# A minibinder interface with a phosphotransferase system EIIB domain

The target is a phosphotransferase system EIIB component type 2/3 domain-containing protein from the Terrabacteria group, and the sequence used may be a single domain of it. The binding site consists mostly of loops, bordered by residues from helices and a strand.

Target sequence: MRKIRVLVACGGGIATSTFAAEEIAKIAKSIDVPVDIIKHPLADVQAIGKEFDVCFVTSKYSRDIGCEVVSVGGLITGLDEEGATNKIKDALGRANERVNQQS

Starting minibinder, 82 residues: SVDAILARIKTALSNEDDRAMERALDEILEIAKRGLLTEKQQRIALALTRYYRDGLKDQPDPVATRVFNLLTAINAVIAAQN

Computed backbone of the complex, before any changes:
């Protein structure tokens, strides 16, 4: 069993990415999925995306980076915190299954 | 109602459907002009503005630009009332 490598990609200020990373860590703990979370600017993620199991973006983003990309807009905006939490849980679960639960 | 429009905005955000977002925000602008947005709804409008601005820095898009312009207009109306 290894930790899930999580990329948090932000187009905005560092406070937004820190908030998102903290919330994702709390959610990962709540479902017993061990994670390593690394933050990067959106400008950098295409070069490094293949090194990660899942990427969460804090803005609109649609480019292919070599791993699954999930928007956390509902969390960042406060518009749909429950929906965003469920999306994060599902994405972490899929990443964990791909990495640890397939022989 | 405002709650019904917000539900459409939630769905539009989840689906990344900027045309649906634009239509819902046109209705929000009219409500904002009447001073009927709650403080929480005003904060959501600001946060959504940043979400679109940050995405447009990386990936320009005409429909997303119209959404951003609508959000800017909504925030200007709110500011004029405060």
């Amino acid at each position: 069993m290894r930790k899930i490598r999580v990329l948090v990609a932000c187009g905005g200020g560092i406070a937004t990415s820190t908030f998102a990373a903290e919330e994702i860590a709390k959610i990962a703990k709540s479902i017993d999925v061990p994670v390593d979370i690394i933050k990067h600017p959106l400008a950098d993620v295409q070069a490094i995306g293949k090194e990660f199991d899942v990427c969460f973006v804090t803005s609109k983003y649609s480019r292919d980076i070599g791993c699954e990309v999930v928007s956390v807009g509902g969390l960042i905006t406060g518009l749909d915190e429950e929906g965003a939490t469920n999306k994060i849980k599902d994405a972490l679960g899929r990443a964990n299954e791909r990495v640890n639960q397939q022989s | 109602s405002v709650d019904a429009i917000l539900a459409r905005i939630k769905t539009a955000l989840s689906n990344e459907d900027d045309r649906a977002m634009e239509r819902a925000l046109d209705e929000i602008l009219e409500i904002a002009k009447r001073g009927l947005l709650t403080e929480k709804q005003q904060r959501i409008a600001l946060a959504l503005t940043r979400y679109y601005r940050d995405g447009l820095k990386d990936q320009p898009d005409p429909v997303a630009t119209r959404v951003f312009n609508l959000l800017t207009a909504i925030n200007a109306v709110i500011a004029a009332q405060n």

One side of the target site runs from S71 to D80, with K87 nearby. The other comprises the loop from T58 to R63, along with G11, G12, L42 and A43. All structures and effects on binding are computed, not measured. Each variant is built on and compared with the parent, meaning the best design up to that point.

## The target's K60 and L79 loops

The first variant changes Y to Q at position 51, in binder helix 3. The tyrosine lies against target T58, S59, K60 and G73 and hydrogen bonds to S71. The edit is predicted to be severely damaging, and the complex cannot be modelled reliably. Glutamine can form hydrogen bonds, but it probably cannot replace a broad ring that spans both sides of the site.

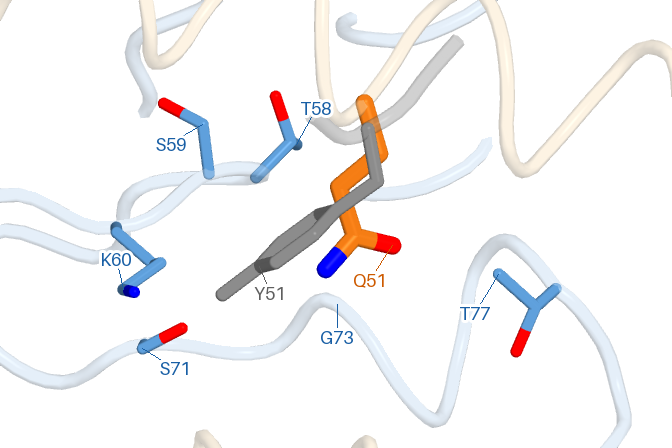
Y to Q at position 51 is shown with the old side chain in gray, the new one in orange, and target T58, S59, K60, S71, G73 and T77 in blue. Dashes in these pictures mark polar contacts in a single prediction; some don't hold up in repeat predictions, and the text doesn't count them.

Next, D to G at position 18 in helix 2 is paired with I to M at position 44 in helix 3. The aspartate forms a salt bridge with target K60, and the isoleucine rests on target L79. This variant underperforms greatly in silico and has no dependable binding geometry. Loss of the charge pair, a helix loosened by glycine or altered packing could each contribute.

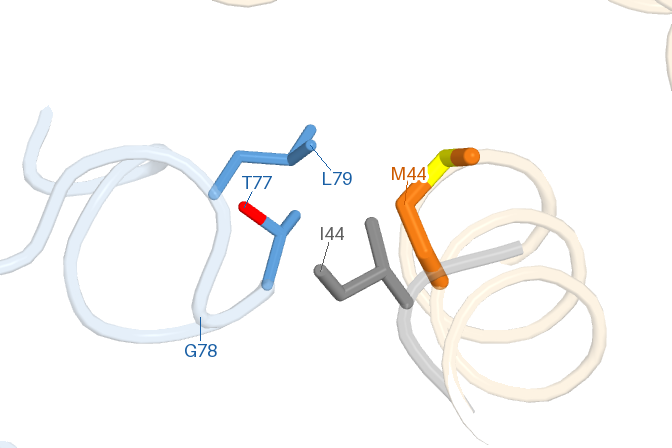
I to M at position 44 is shown beside target T77, G78 and L79.

In helix 1, K to N at position 10 accompanies L to V at position 13. Both original residues contact target L79, and the lysine also forms a salt bridge with target D80. The combination is computed to be highly unfavorable, with the binder's placement left uncertain. Both replacements are shorter and may fail to reach the loop, although their effects cannot be separated.

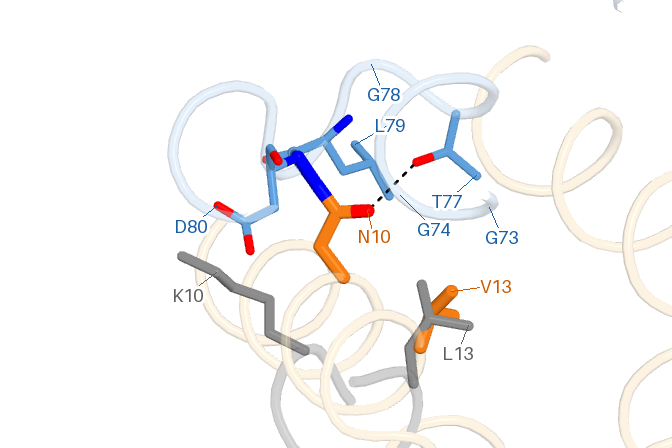
K to N at position 10 and L to V at position 13 appear with target G73, G74 and T77 through D80.

Another helix 1 edit is L to W at position 6, where the leucine only grazes target L79. The variant outperforms the starting design in silico and becomes the parent. Tryptophan also makes only marginal contact with L79, so the contacts do not explain the gain.

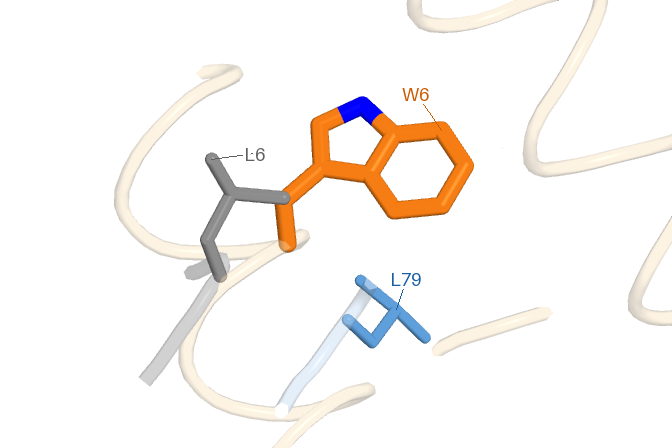
L to W at position 6 is shown near target L79.

## The target surface from T77 to K87

L to S at position 48 alters a helix 3 residue that sits against target T77 and L79. The edit is predicted to be damaging. Serine scarcely reaches either residue, and although neighboring binder residues gain packing, a hydrogen bond to target K87 and a salt bridge to K60 disappear. A small polar side chain probably covers this patch too poorly.

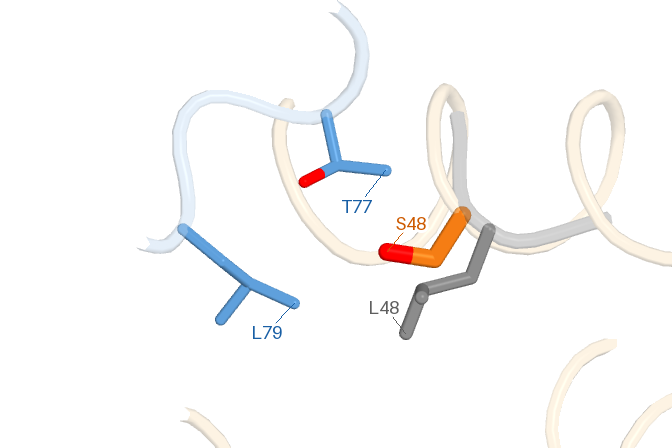
L to S at position 48 is drawn with target T77 and L79.

S to N at position 14 is combined with D to Q at position 54. The helix 1 serine hydrogen bonds to target D80 and makes a backbone hydrogen bond with K87, while the helix 3 aspartate lies against target G11 and G12. Together the edits are computed to be strongly unfavorable. Binder N14 keeps the D80 bond but not the K87 bond, and Q54 leaves the glycines and merely brushes target K60. Either loss could matter.

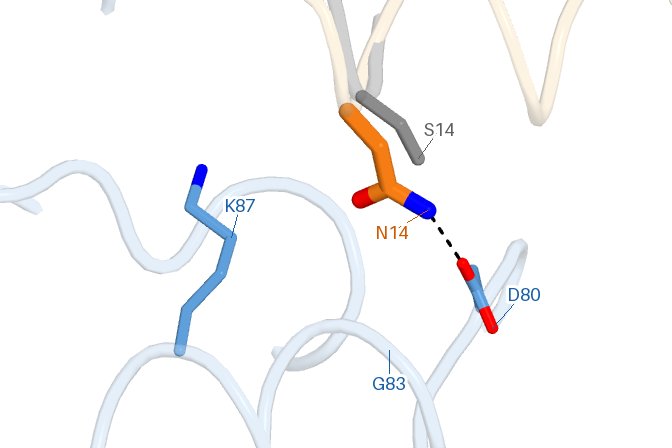
S to N at position 14 appears alongside target D80, G83 and K87.

With I to K at position 44, a charged residue replaces the isoleucine that contacts target L79. This variant underperforms the parent in silico. Lysine still meets L79, while binder D54 loses its contact with target G11 and R53 gains a hydrogen bond there. A branched hydrocarbon may suit the target leucine better than a flexible, charged chain does.

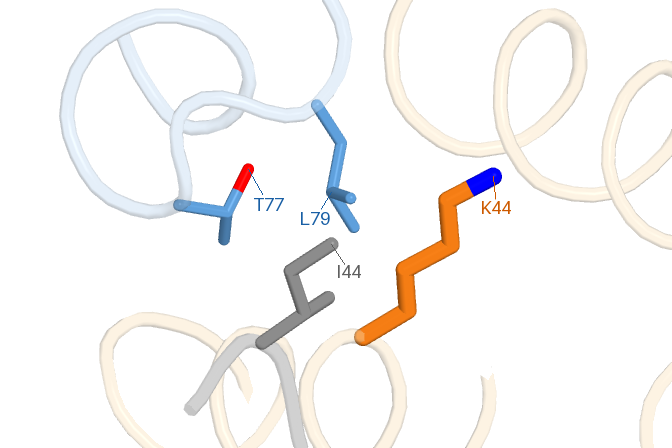
I to K at position 44 is shown with target T77 and L79.

L to F at position 48 puts an aromatic ring in place of the leucine on target T77 and L79. The substitution is predicted to be very damaging, and no reliable arrangement of the complex emerges. Because phenylalanine is also hydrophobic, its bulk or flat shape is the likely difficulty.

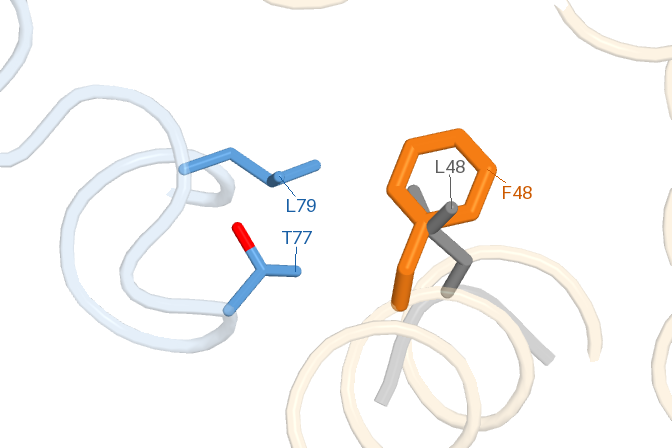
L to F at position 48 is shown next to target T77 and L79.

## Contacts around target K60, T77 and D80

D to S at position 61 affects a binder loop residue that forms a salt bridge with target K60. The edit is predicted to be tolerated, with essentially no change, and is not carried forward. Serine has no persistent target contact, but binder L56 now meets K60 and K57 bonds to the backbone of target G11. The bridge appears dispensable, or these shifts may compensate for it.

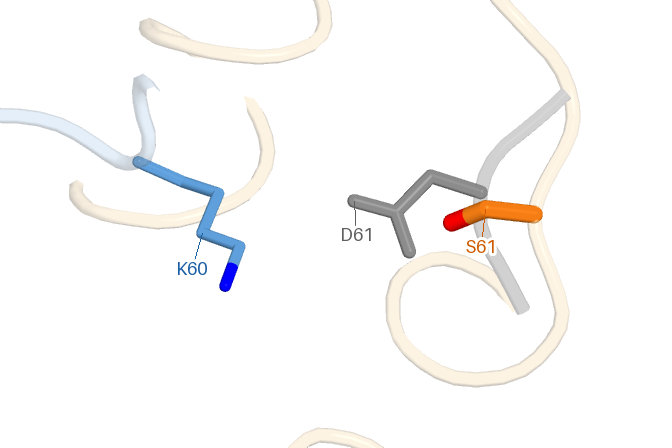
D to S at position 61 is drawn with target K60.

The next variant joins S to Q at position 14 with G to D at position 55. The serine bonds to target D80 and K87, whereas the helix 3 glycine lightly touches target L42, S59 and K60. The pair is computed to be unfavorable. Binder Q14 retains both bonds, and D55 hydrogen bonds to target S59 and takes over the G11 contact from binder D54. Adjacent aspartates might repel each other, but neither edit is tested alone.

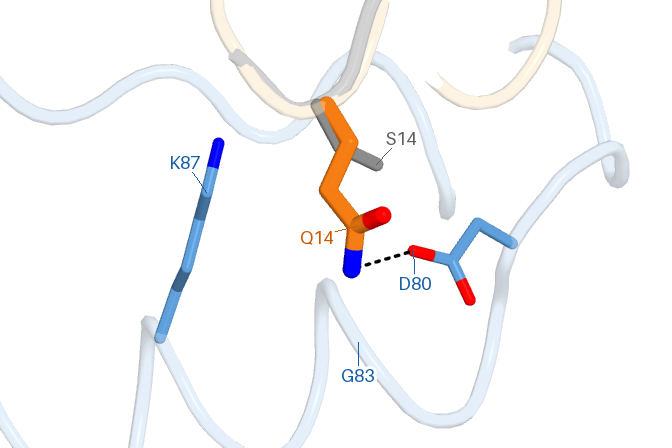
S to Q at position 14 is shown with target D80, G83 and K87.

I to A at position 9 comes with A to M at position 47. The helix 1 isoleucine only skims target L79, and the helix 3 alanine contacts target T77. The combination is predicted to be advantageous, so both edits join W6 in the parent. Binder A9 remains marginal and M47 stays on T77. Elsewhere, binder W6, I44 and Y51 gain packing against target L79, G78 and T77, respectively, while target K60 loses its backbone bond with Y51 and its bridge to binder D61. A closer fit along this loop may explain the result, though neither edit can be credited individually.

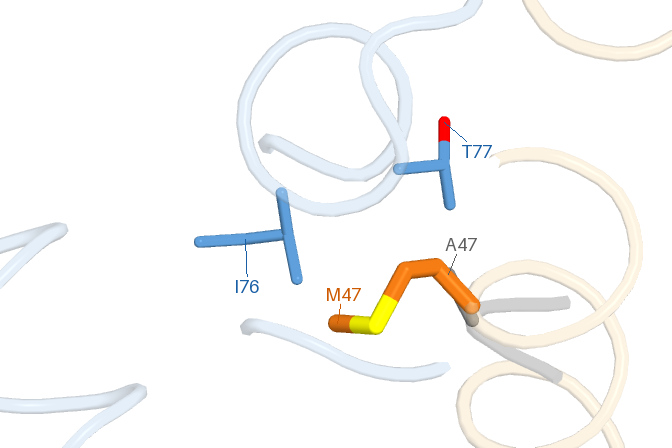
A to M at position 47 appears beside target I76 and T77.

K to I at position 10 replaces the lysine lying along target L79 and D80. The variant underperforms by a wide margin in silico. Isoleucine touches the same residues, but the binder loses its S14 bond to target K87 and some packing on G78 and T77. Although this parent shows no salt bridge at position 10, a positive charge near the acidic D80 probably matters.

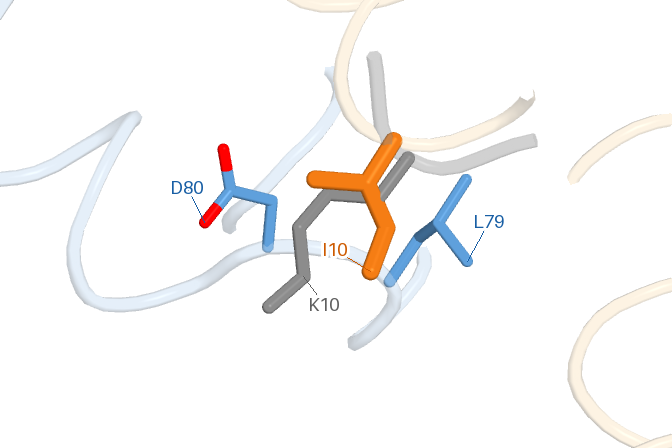
K to I at position 10 is shown against target L79 and D80.

D to F at position 18 exchanges the aspartate that both touches target K60 and pairs with its charge. This edit is computed to be very unfavorable. Phenylalanine keeps the contact but cannot form the salt bridge, and binder Y52 also loses its packing on K60. The result suggests a need for negative charge here, consistent with the earlier variant containing glycine.

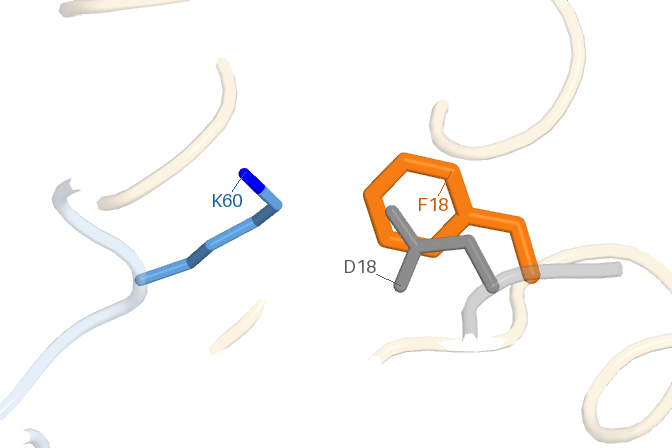
D to F at position 18 is shown beside target K60.

## The binding face of helix 3

D to E at position 58 lengthens an acidic residue that rests on target Y61 and makes a salt bridge and a backbone hydrogen bond with target R63. The edit is computed to be favorable and is carried into the parent. Glutamate gives up the salt bridge, keeps the other contacts and reaches target L42 and A43. Binder Y51 also regains its backbone bond with target K60, and Q59 settles against target Y61. The added reach plausibly outweighs the lost charge pair.

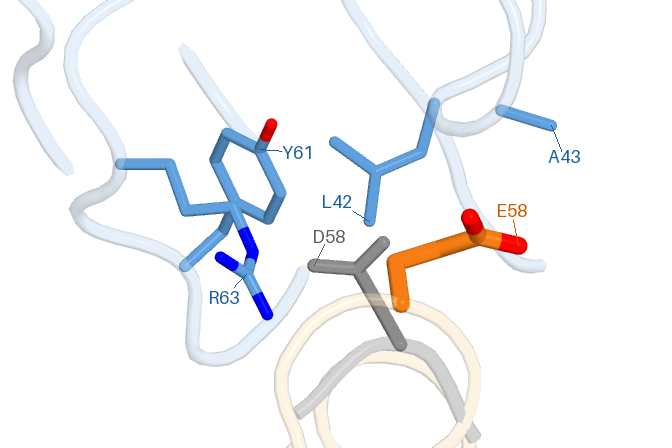
D to E at position 58 is drawn among target L42, A43, Y61 and R63.

L to Y at position 48 again replaces the leucine covering target T77 and L79. The change is predicted to be highly damaging. Tyrosine contacts both residues, but binder S14 loses its bond to target K87, and I44 its packing on target G78. As with phenylalanine, a bulky ring may disturb how the loop sits against the binder.

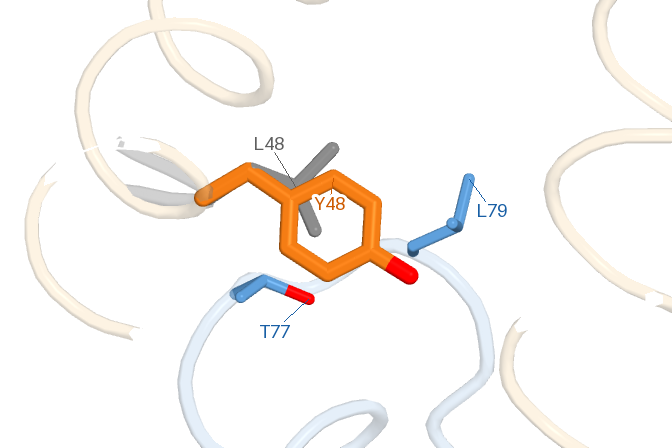
L to Y at position 48 appears with target T77 and L79.

Y to E at position 51 is paired with Y to Q at position 52. The first tyrosine spans target T58 to K60, G73 and T77 and bonds to S71 and the K60 backbone, while the second lies against K60. This variant underperforms severely in silico. Binder E51 makes only a hydrogen bond to target T58, Q52 has no lasting contact, and E58 loses target Y61. Removal of aromatic surface is the likely cause, in line with the earlier glutamine at position 51.

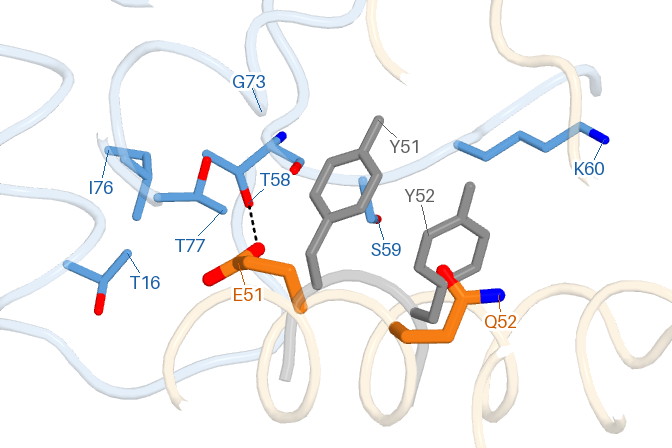
Y to E at position 51 and Y to Q at position 52 are shown with target residues including T58, S59, K60, G73 and T77.

## The complete interface

The best design carries L to W at position 6, I to A at position 9, A to M at position 47 and D to E at position 58. It far outperforms the starting design in silico, and its interface is predicted with confidence.

Final sequence: SVDAIWARAKTALSNEDDRAMERALDEILEIAKRGLLTEKQQRIALMLTRYYRDGLKEQPDPVATRVFNLLTAINAVIAAQN

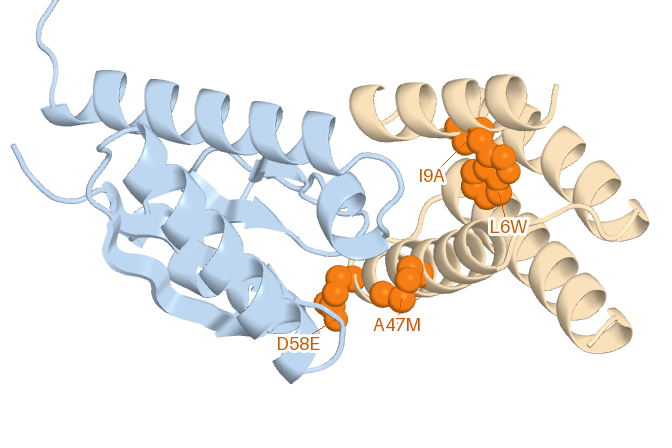
The whole complex is shown with the target in pale blue, the binder in pale orange and the side chains that differ from the start as orange spheres.

The predictions favor a binder with tyrosine at position 51, bridging the target's K60 loop and the surface around G73 and T77. They favor hydrophobic cover for target T77 to L79, supplied here by binder W6, L13, I44, M47 and L48, with leucine preferred at position 48 over serine or an aromatic ring. Complementary charges flank this core, with binder K10 near target D80 and binder D18 near target K60. At position 58, glutamate extends the interface toward target L42 and A43.

The same predictions argue against trading the central tyrosine for a smaller polar residue, placing lysine at position 44, or making position 10 or 18 hydrophobic. Keeping binder L13, S14, Y52, D54 and G55 also looks prudent, although that evidence comes only from paired edits.